# Changing a minibinder against the SgrR helix-turn-helix domain

The site on the marR-type helix-turn-helix domain of SgrR, a transcriptional regulator from Shigella sonnei, posed a problem of mixed chemistry. Its helices displayed leucines and valines among glutamines and charged residues. A binder had to cover greasy patches without depriving their polar neighbours of water or hydrogen-bond partners.

Target sequence: MPSARLQQQFIRLWQCCEGKSQDTTLNELAALLSCSRRHMRTLLNTMQDRGWLTWEAEVGRGKRSRLTFLYTGLALQQQRAEDLLEQDRIDQLVQLVGDKATVRQMLVSHLGRSFR

Starting binder sequence: SLSDEERREIALEELDEYIDELEEVIRTSREFIRFFQRELRRGGLSREEARQHRRDIRNLRYLIRELEKKLNAAIAFYSILA

In silico complex, binder last:
């Protein structure tokens, strides 16, 4: 499962619950994320392993368990944004392309007032 | 040894993925701003909670502006290579 997709699913779950811990069922959570019960169980286990939430699994279908958030969707979203800003991905790809000086000059000319 | 054409094709593919990721993070950041704006309009927040929401909106707007600069440059780069 890609890390970016897991982050998106946690943020969506957090938003749907408005950041509030609650008593719920696996079926209700799966409905919120439009996924299977089995897939939701895998997601909750993975998110719990990352320290983003705890899920009190209970034996039996339909039994209510406690979902407790330990991290916020906002904090994760801000981290995603900050990571993208630090990557300097455009410079990496300019270096990959063979005519780097020409490409860089074109980008500077195109974005001159905004590109630093 | 990759050829110039192979490097160009790789760069276009990676730019497409980068553009998609930037757009997704910008979109989701805007959703958070709308959520906090709705919470402020509803009322019922403590003075401290309302202040934190306004700070969070301000920080998200800053991040979106910086991400939009990256997105504009990536789209321009894609257009130059394509």
């Amino acid at each position: 499962m890609p890390s970016a997709r897991l982050q998106q699913q946690f943020i969506r779950l957090w938003q749907c619950c408005e950041g509030k811990s609650q008593d719920t069922t696996l079926n209700e959570l799966a409905a919120l994320l439009s996924c299977s019960r089995r897939h939701m169980r895998t997601l909750l286990n993975t998110m719990q392993d990352r320290g983003w939430l705890t899920w009190e699994a209970e034996v039996g279908r339909g039994k209510r368990s406690r979902l407790t958030f330990l991290y916020t969707g906002l904090a994760l979203q801000q981290q995603r944004a900050e990571d993208l800003l630090e990557q300097d991905r455009i410079d990496q790809l300019v270096q990959l392309v063979g005519d780097k000086a020409t490409v860089r000059q074109m980008l500077v000319s195109h974005l001159g007032r905004s590109f630093r | 040894s990759l050829s110039d054409e192979e490097r160009r094709e790789i760069a276009l593919e990676e730019l497409d993925e980068y553009i998609d990721e930037l757009e997704e993070v910008i979109r989701t950041s805007r959703e958070f701003i709308r959520f906090f704006q709705r919470e402020l309009r509803r009322g019922g927040l403590s003075r401290e909670e309302a202040r934190q929401h306004r700070r969070d909106i301000r920080n998200l707007r800053y991040l979106i502006r910086e991400l939009e600069k990256k997105l504009n440059a990536a789209i321009a780069f894609y257009s130059i290579l394509a």

The 82-residue binder met this surface with two helices. Each candidate was made from, and compared with, the working design, meaning the best one so far. Nothing was measured in a laboratory: structures and outcomes alike were computed.

1. Asp4Tyr and Asp56Tyr replaced an acid on each binder helix with an aromatic ring. Asp4 had no regular partner, while Asp56 lay against target Leu74. The variant was predicted to bind about equally well and was set aside. Tyr4 reached target Val97 and Asp99, and Tyr56 stayed on Leu74, but contacts lost elsewhere may have offset the additions.

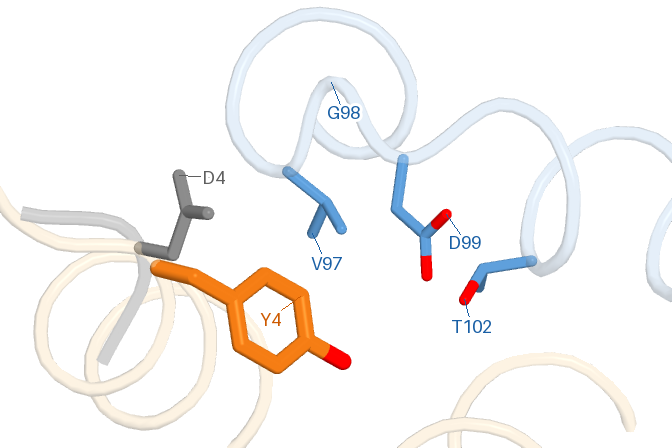
Asp4Tyr is shown with the old side chain in gray, the new one in orange, and target Val97, Gly98, Asp99 and Thr102 in blue. Here and below, any dashes link polar atoms that lie close in one sampled model; the text follows the consensus of the predictions, so the two can differ.

2. Lys70Tyr changed a second-helix residue that rested on target Leu85. Predicted binding remained comparable, so the starting design stayed. The ring added target Ile90 and Leu111, but binder Ala76 and Phe77 each lost a contact, suggesting that packing was merely redistributed.

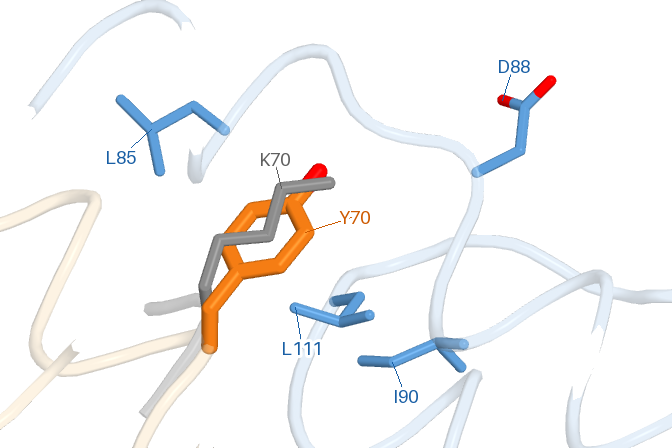
Lys70Tyr is shown with target Leu85, Asp88, Ile90 and Leu111.

3. Thr28Phe enlarged a first-helix residue that sat against target Gln77. Against the working design, it lost on predicted binding and was dropped. The phenylalanine touched target Ile11 instead of Gln77. A small side chain with a hydroxyl probably suited these glutamine-rich surroundings better than a bulky ring.

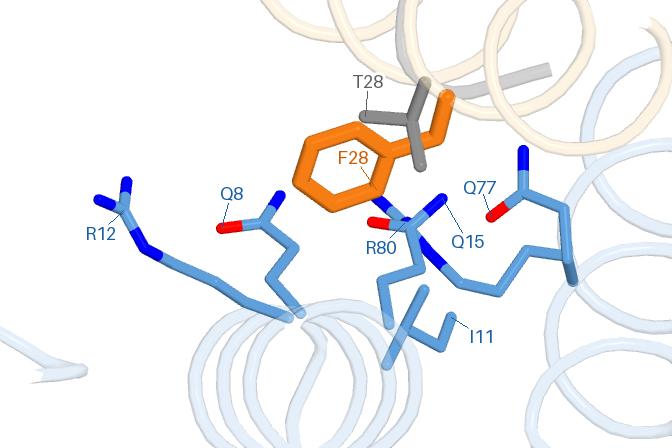
Thr28Phe is shown with target Gln8, Ile11, Gln15 and Gln77.

4. Val25Thr and Leu81Glu made two nonpolar positions polar. Val25 touched target Ala81 and Leu84 and hydrogen-bonded through its backbone to Gln77, while Leu81 touched target Val97. Predicted binding worsened sharply, and both changes were discarded. Thr25 kept valine's contacts, whereas Glu81 only grazed target Val97 and Val103. Either polar group could have paid a price for shedding water beside nonpolar partners.

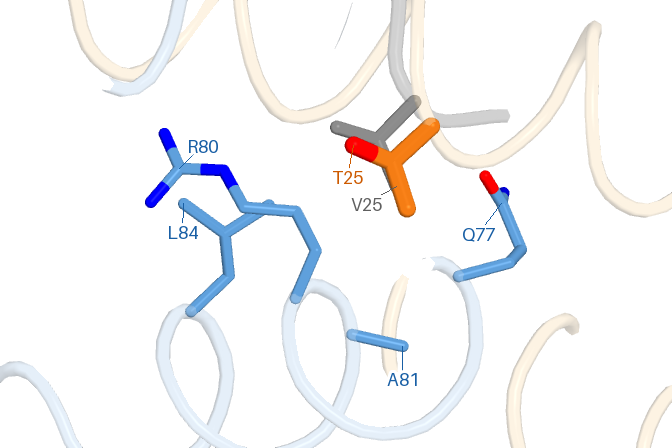
Val25Thr is shown with target Gln77, Arg80, Ala81 and Leu84.

5. Glu21Leu and Leu60Met changed residues lying against target Leu84 and Leu74, respectively. The variant was predicted to bind better and became the working design. Leu21 stayed on Leu84, Met60 only brushed the target, and binder Lys70 gained a hydrogen bond to the backbone of target Gln87. Leucine was plausibly a better neighbour for Leu84 than a charged glutamate, although the two changes were not tested apart.

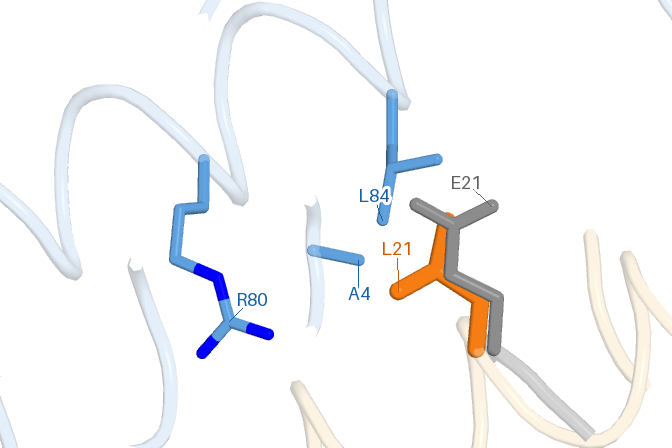
Glu21Leu is shown with target Ala4, Arg80 and Leu84.

6. Leu22Asn and Ile80Asn introduced small amides where Leu22 touched target Leu84 and Ile80 touched target Met106 and Leu107. Modelled binding remained comparable, and neither was kept. Asn22 scarcely reached Leu84, and Asn80 retained only Met106. The original contacts may have contributed little, or new ones elsewhere may have compensated.

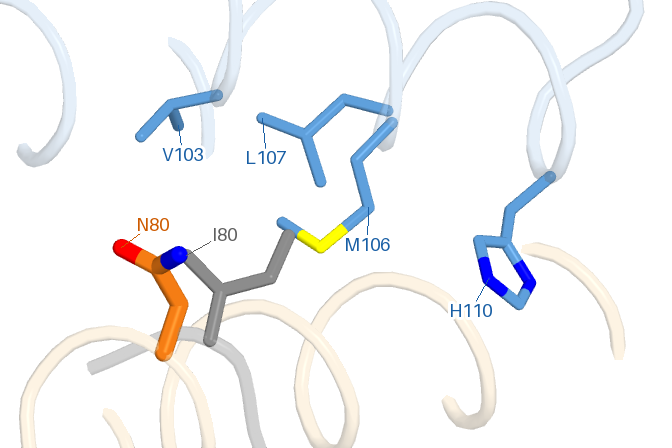
Ile80Asn is shown with target Val103, Met106, Leu107 and His110.

7. Val25Gln lengthened the residue beside target Gln77, Ala81 and Leu84, while Asp56Ala shortened one on target Leu74. The pair lost heavily to the working design on predicted binding and was dropped. Gln25 added target Arg80, and the Ala56 backbone bonded to target Gln78. However, binder Glu24 lost its salt bridge to Arg80, and binder Ser29 its hydrogen bond to Gln77. Fitting glutamine into valine's space may have disturbed those neighbours.

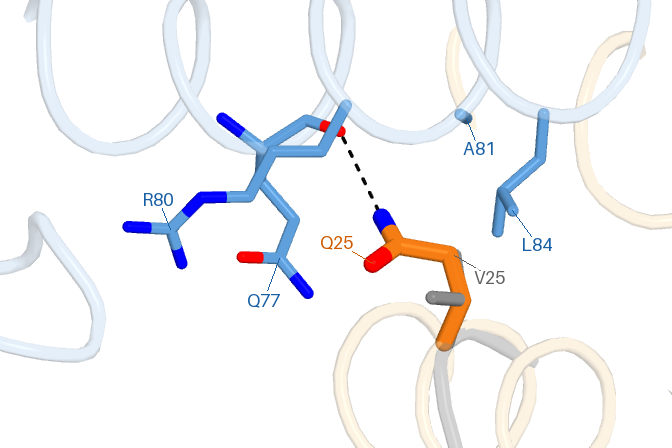
Val25Gln is shown with target Gln77, Arg80, Ala81 and Leu84, with the old binder laid onto the new pose.

8. Asp56Asn removed a charge beside target Leu74, and Phe77Leu trimmed a residue touching target Leu93, Val94, Val103 and Leu107. Predicted binding improved, and both changes entered the working design. Asn56 only skimmed Leu74 and Leu77 kept just Val94, while binder Ala11, Met60 and Leu63 gained contacts. The smaller side chain may have let the helices settle, or losing the charge may have helped.

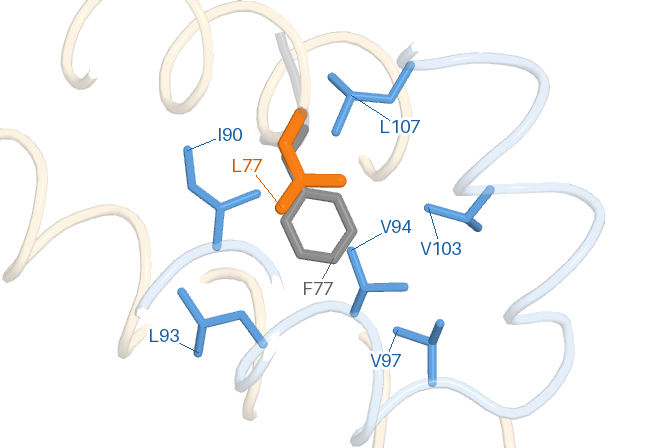
Phe77Leu is shown with target Leu93, Val94, Val103 and Leu107.

9. Leu63Gln placed an amide where leucine touched target Gln78 and Ala81. The variant was predicted to bind slightly better and became the working design. Gln63 lay against target Ala81 and Leu85, binder Met60 settled on target Leu74, and binder Thr28 hydrogen-bonded to target Gln8. Other contacts were lost, leaving no clear explanation for the small gain.

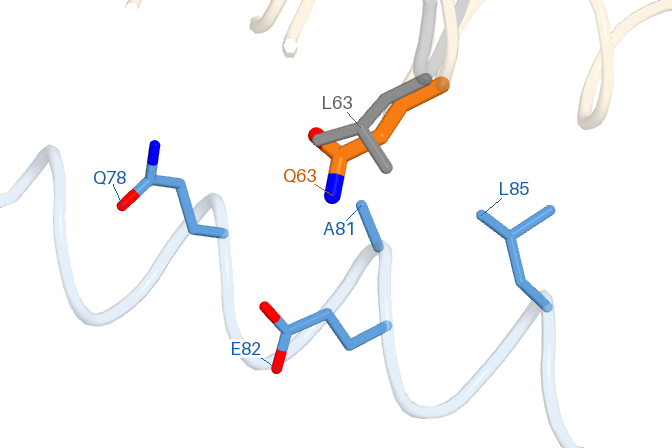
Leu63Gln is shown with target Gln78, Ala81, Glu82 and Leu85.

10. Tyr18Gln replaced a first-helix ring lying across target Arg89 and Ile90. Computed binding deteriorated, so tyrosine stayed. Gln18 touched only Arg89. Arginine has a hydrocarbon stem beneath its charged tip, and a polar amide probably covered this partly greasy patch less well.

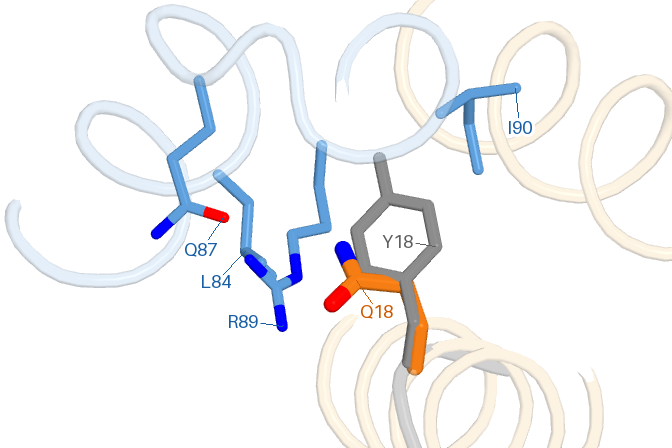
Tyr18Gln is shown with target Leu84, Gln87, Arg89 and Ile90.

11. Tyr18Met altered the same contact with target Arg89 and Ile90, while Gln63Arg replaced the amide on target Ala81 and Leu85. Against the working design, the pair lost on predicted binding and was discarded. Met18 kept both partners, but Arg63 traded its packing for a salt bridge with target Glu82. That may have been a poor exchange, though losing the tyrosine ring could also have mattered.

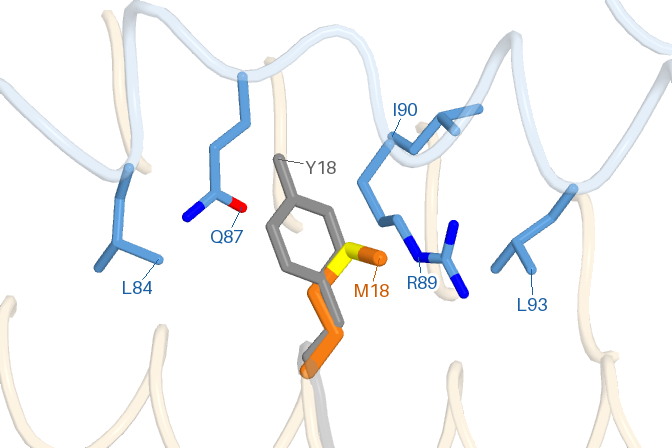
Tyr18Met is shown with target Leu84, Arg89, Ile90 and Leu93.

12. Ile10Tyr and Leu21Met changed first-helix residues resting on target Leu96 and Leu84, respectively. Predicted binding held, and the working design was unchanged. Each new side chain kept its predecessor's partner, suggesting that these leucines accepted more than one shape of hydrophobic cover.

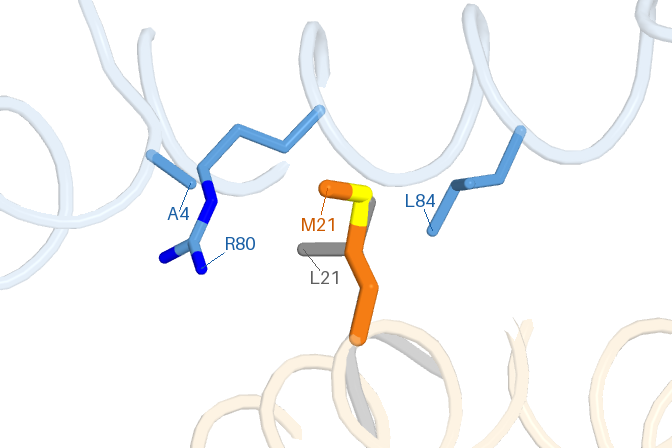
Leu21Met is shown with target Ala4, Arg80 and Leu84.

13. Arg7Gln removed a charge beside target Leu96, and Gln63Ile removed the amide beside target Ala81 and Leu85. The variant was expected to bind about equally well and was not adopted. Gln7 hydrogen-bonded to the backbone of target Gly98, while Ile63 kept only Ala81. Binder position 63 apparently had no strict need for a polar group.

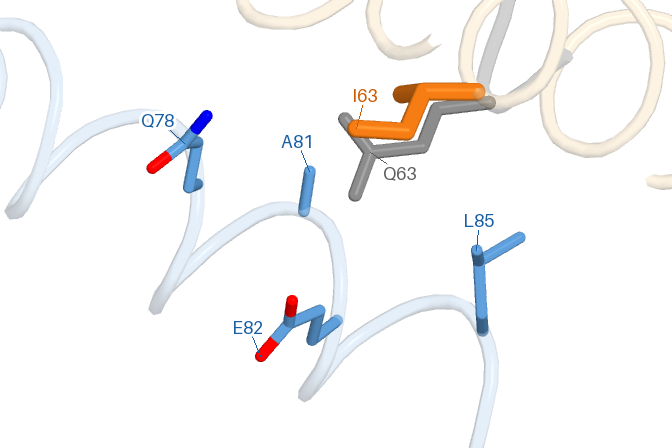
Gln63Ile is shown with target Gln78, Ala81, Glu82 and Leu85.

14. Ala76Val enlarged a second-helix residue facing target His110 and Leu111. Predicted binding remained comparable, so alanine stayed. Valine kept His110 and exchanged Leu111 for target Leu107, while binder Ala73 picked up Leu111. There seemed to be room for the extra bulk but little reward for it.

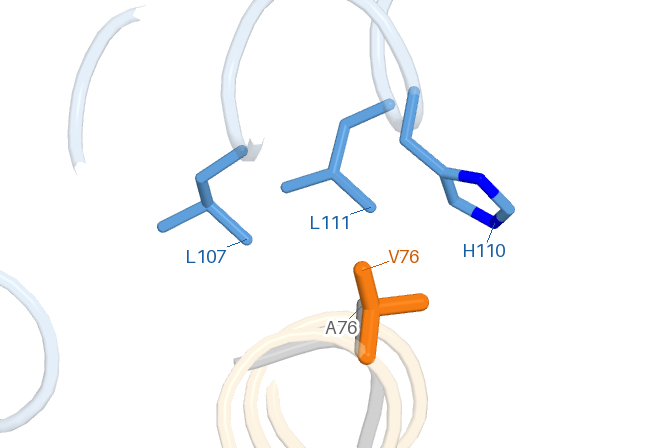
Ala76Val is shown with target Leu107, His110 and Leu111.

15. Phe32Lys and Gln63Arg introduced two positive charges. Phe32 nestled among target Ile11, Trp14, Gln15, Gly73, Leu74 and Gln77, and Gln63 touched target Ala81 and Leu85. The pair lost to the working design by a wide margin in predicted binding and was dropped. The binder shifted, Lys32 found no lasting partner, and Arg63 formed a salt bridge with target Glu86. Emptying the ring's pocket was the likeliest cause, though arginine may have contributed.

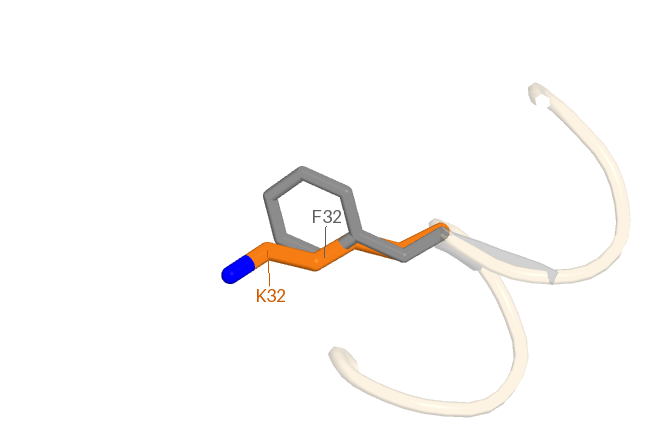
Phe32Lys is shown with the old binder laid onto the new pose and no target residue near enough to draw.

16. Leu21Glu restored the acid beside target Leu84, and Ala73Arg lengthened a residue on target Ile90. Modelled binding worsened, and neither was kept. Both contacts survived, and Arg73 added packing with target Leu111 and a salt bridge to target Asp88. The result fitted a preference for a nonpolar residue at binder position 21, without excluding a cost from arginine.

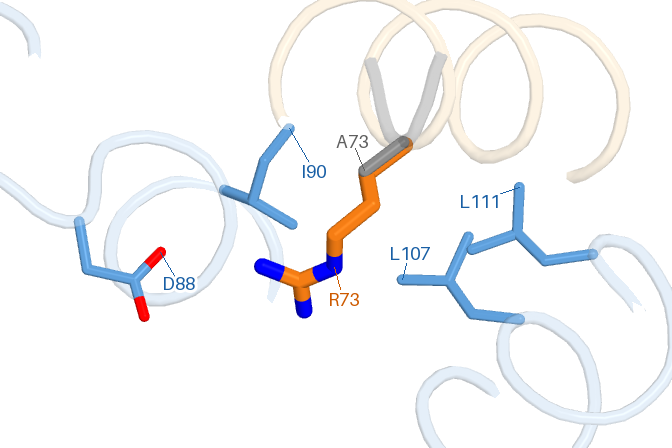
Ala73Arg is shown with target Asp88, Ile90, Leu107 and Leu111.

17. Gln63Asn shortened the amide on target Ala81 and Leu85, while Asn72Phe replaced a residue that just reached target Leu111. The variant was predicted to bind about equally well and was set aside. Asn63 kept both partners, and Phe72 lay against target Leu111 and Ser114. Extra cover at this edge of the site apparently offered little.

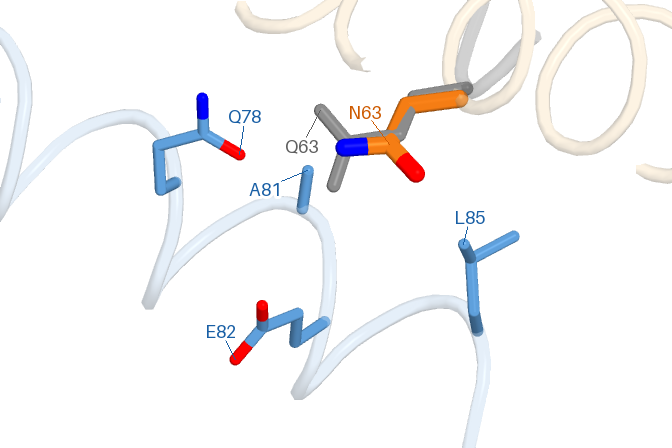
Gln63Asn is shown with target Gln78, Ala81, Glu82 and Leu85.

18. Arg7Gln changed the residue on target Leu96, and Tyr18Leu the ring on target Arg89 and Ile90. Predicted binding held, leaving the working design in place. Gln7 again bonded to the backbone of target Gly98, and Leu18 touched only Arg89. Glutamine at position 18 had made the same contact yet fared worse, so hydrophobic character may have mattered more than reaching Ile90, unless Gln7 masked a loss.

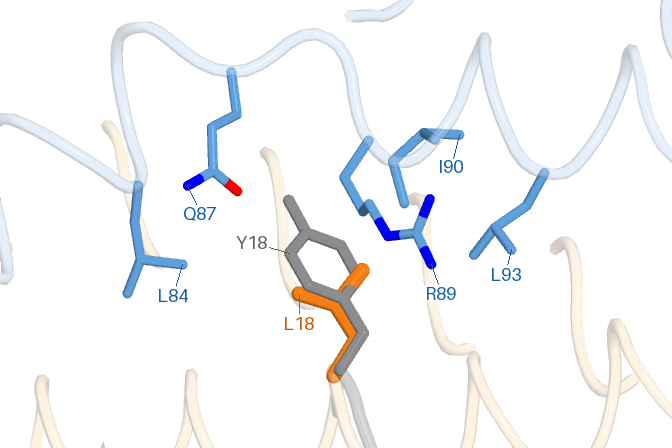
Tyr18Leu is shown with target Leu84, Arg89, Ile90 and Leu93.

The best design overall was candidate 9, which carried Glu21Leu, Asp56Asn, Leu60Met, Leu63Gln and Phe77Leu. It was predicted to bind far better than the starting design, and its interface was modelled with confidence.

Final binder sequence: SLSDEERREIALEELDEYIDLLEEVIRTSREFIRFFQRELRRGGLSREEARQHRRNIRNMRYQIRELEKKLNAAIALYSILA

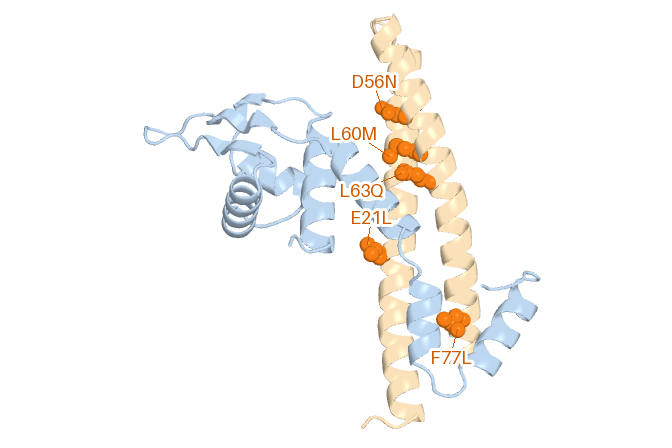
The final complex is shown with the target in pale blue, the binder in pale orange, and the side chains that differ from the start as orange spheres.

The predictions favored a largely hydrophobic stripe along the binder's first helix: Phe32 in the pocket beside target Trp14 and Leu74, compact Val25 against target Ala81 and Leu84, leucine or methionine at 21, and tyrosine or perhaps leucine at 18. Alongside it, binder Glu24, Thr28 and Ser29 supplied polar partners for target Arg80, Gln8 and Gln77. On the second helix, the favored design paired Leu77, against target Val94, with neutral Asn56. Position 63 accepted several uncharged residues, while added bulk at 70, 72 or 76 brought no evident gain.

The changes to avoid, by these predictions, were a bulky ring at binder position 28 and glutamine at 18. Paired changes also argued, less directly, against polar residues at 25 and charges at 21, 32, 63 or 81. New salt bridges did not rescue the candidates that gained them, and matching each side chain's size and polarity to its patch of target appeared to matter more than adding contacts.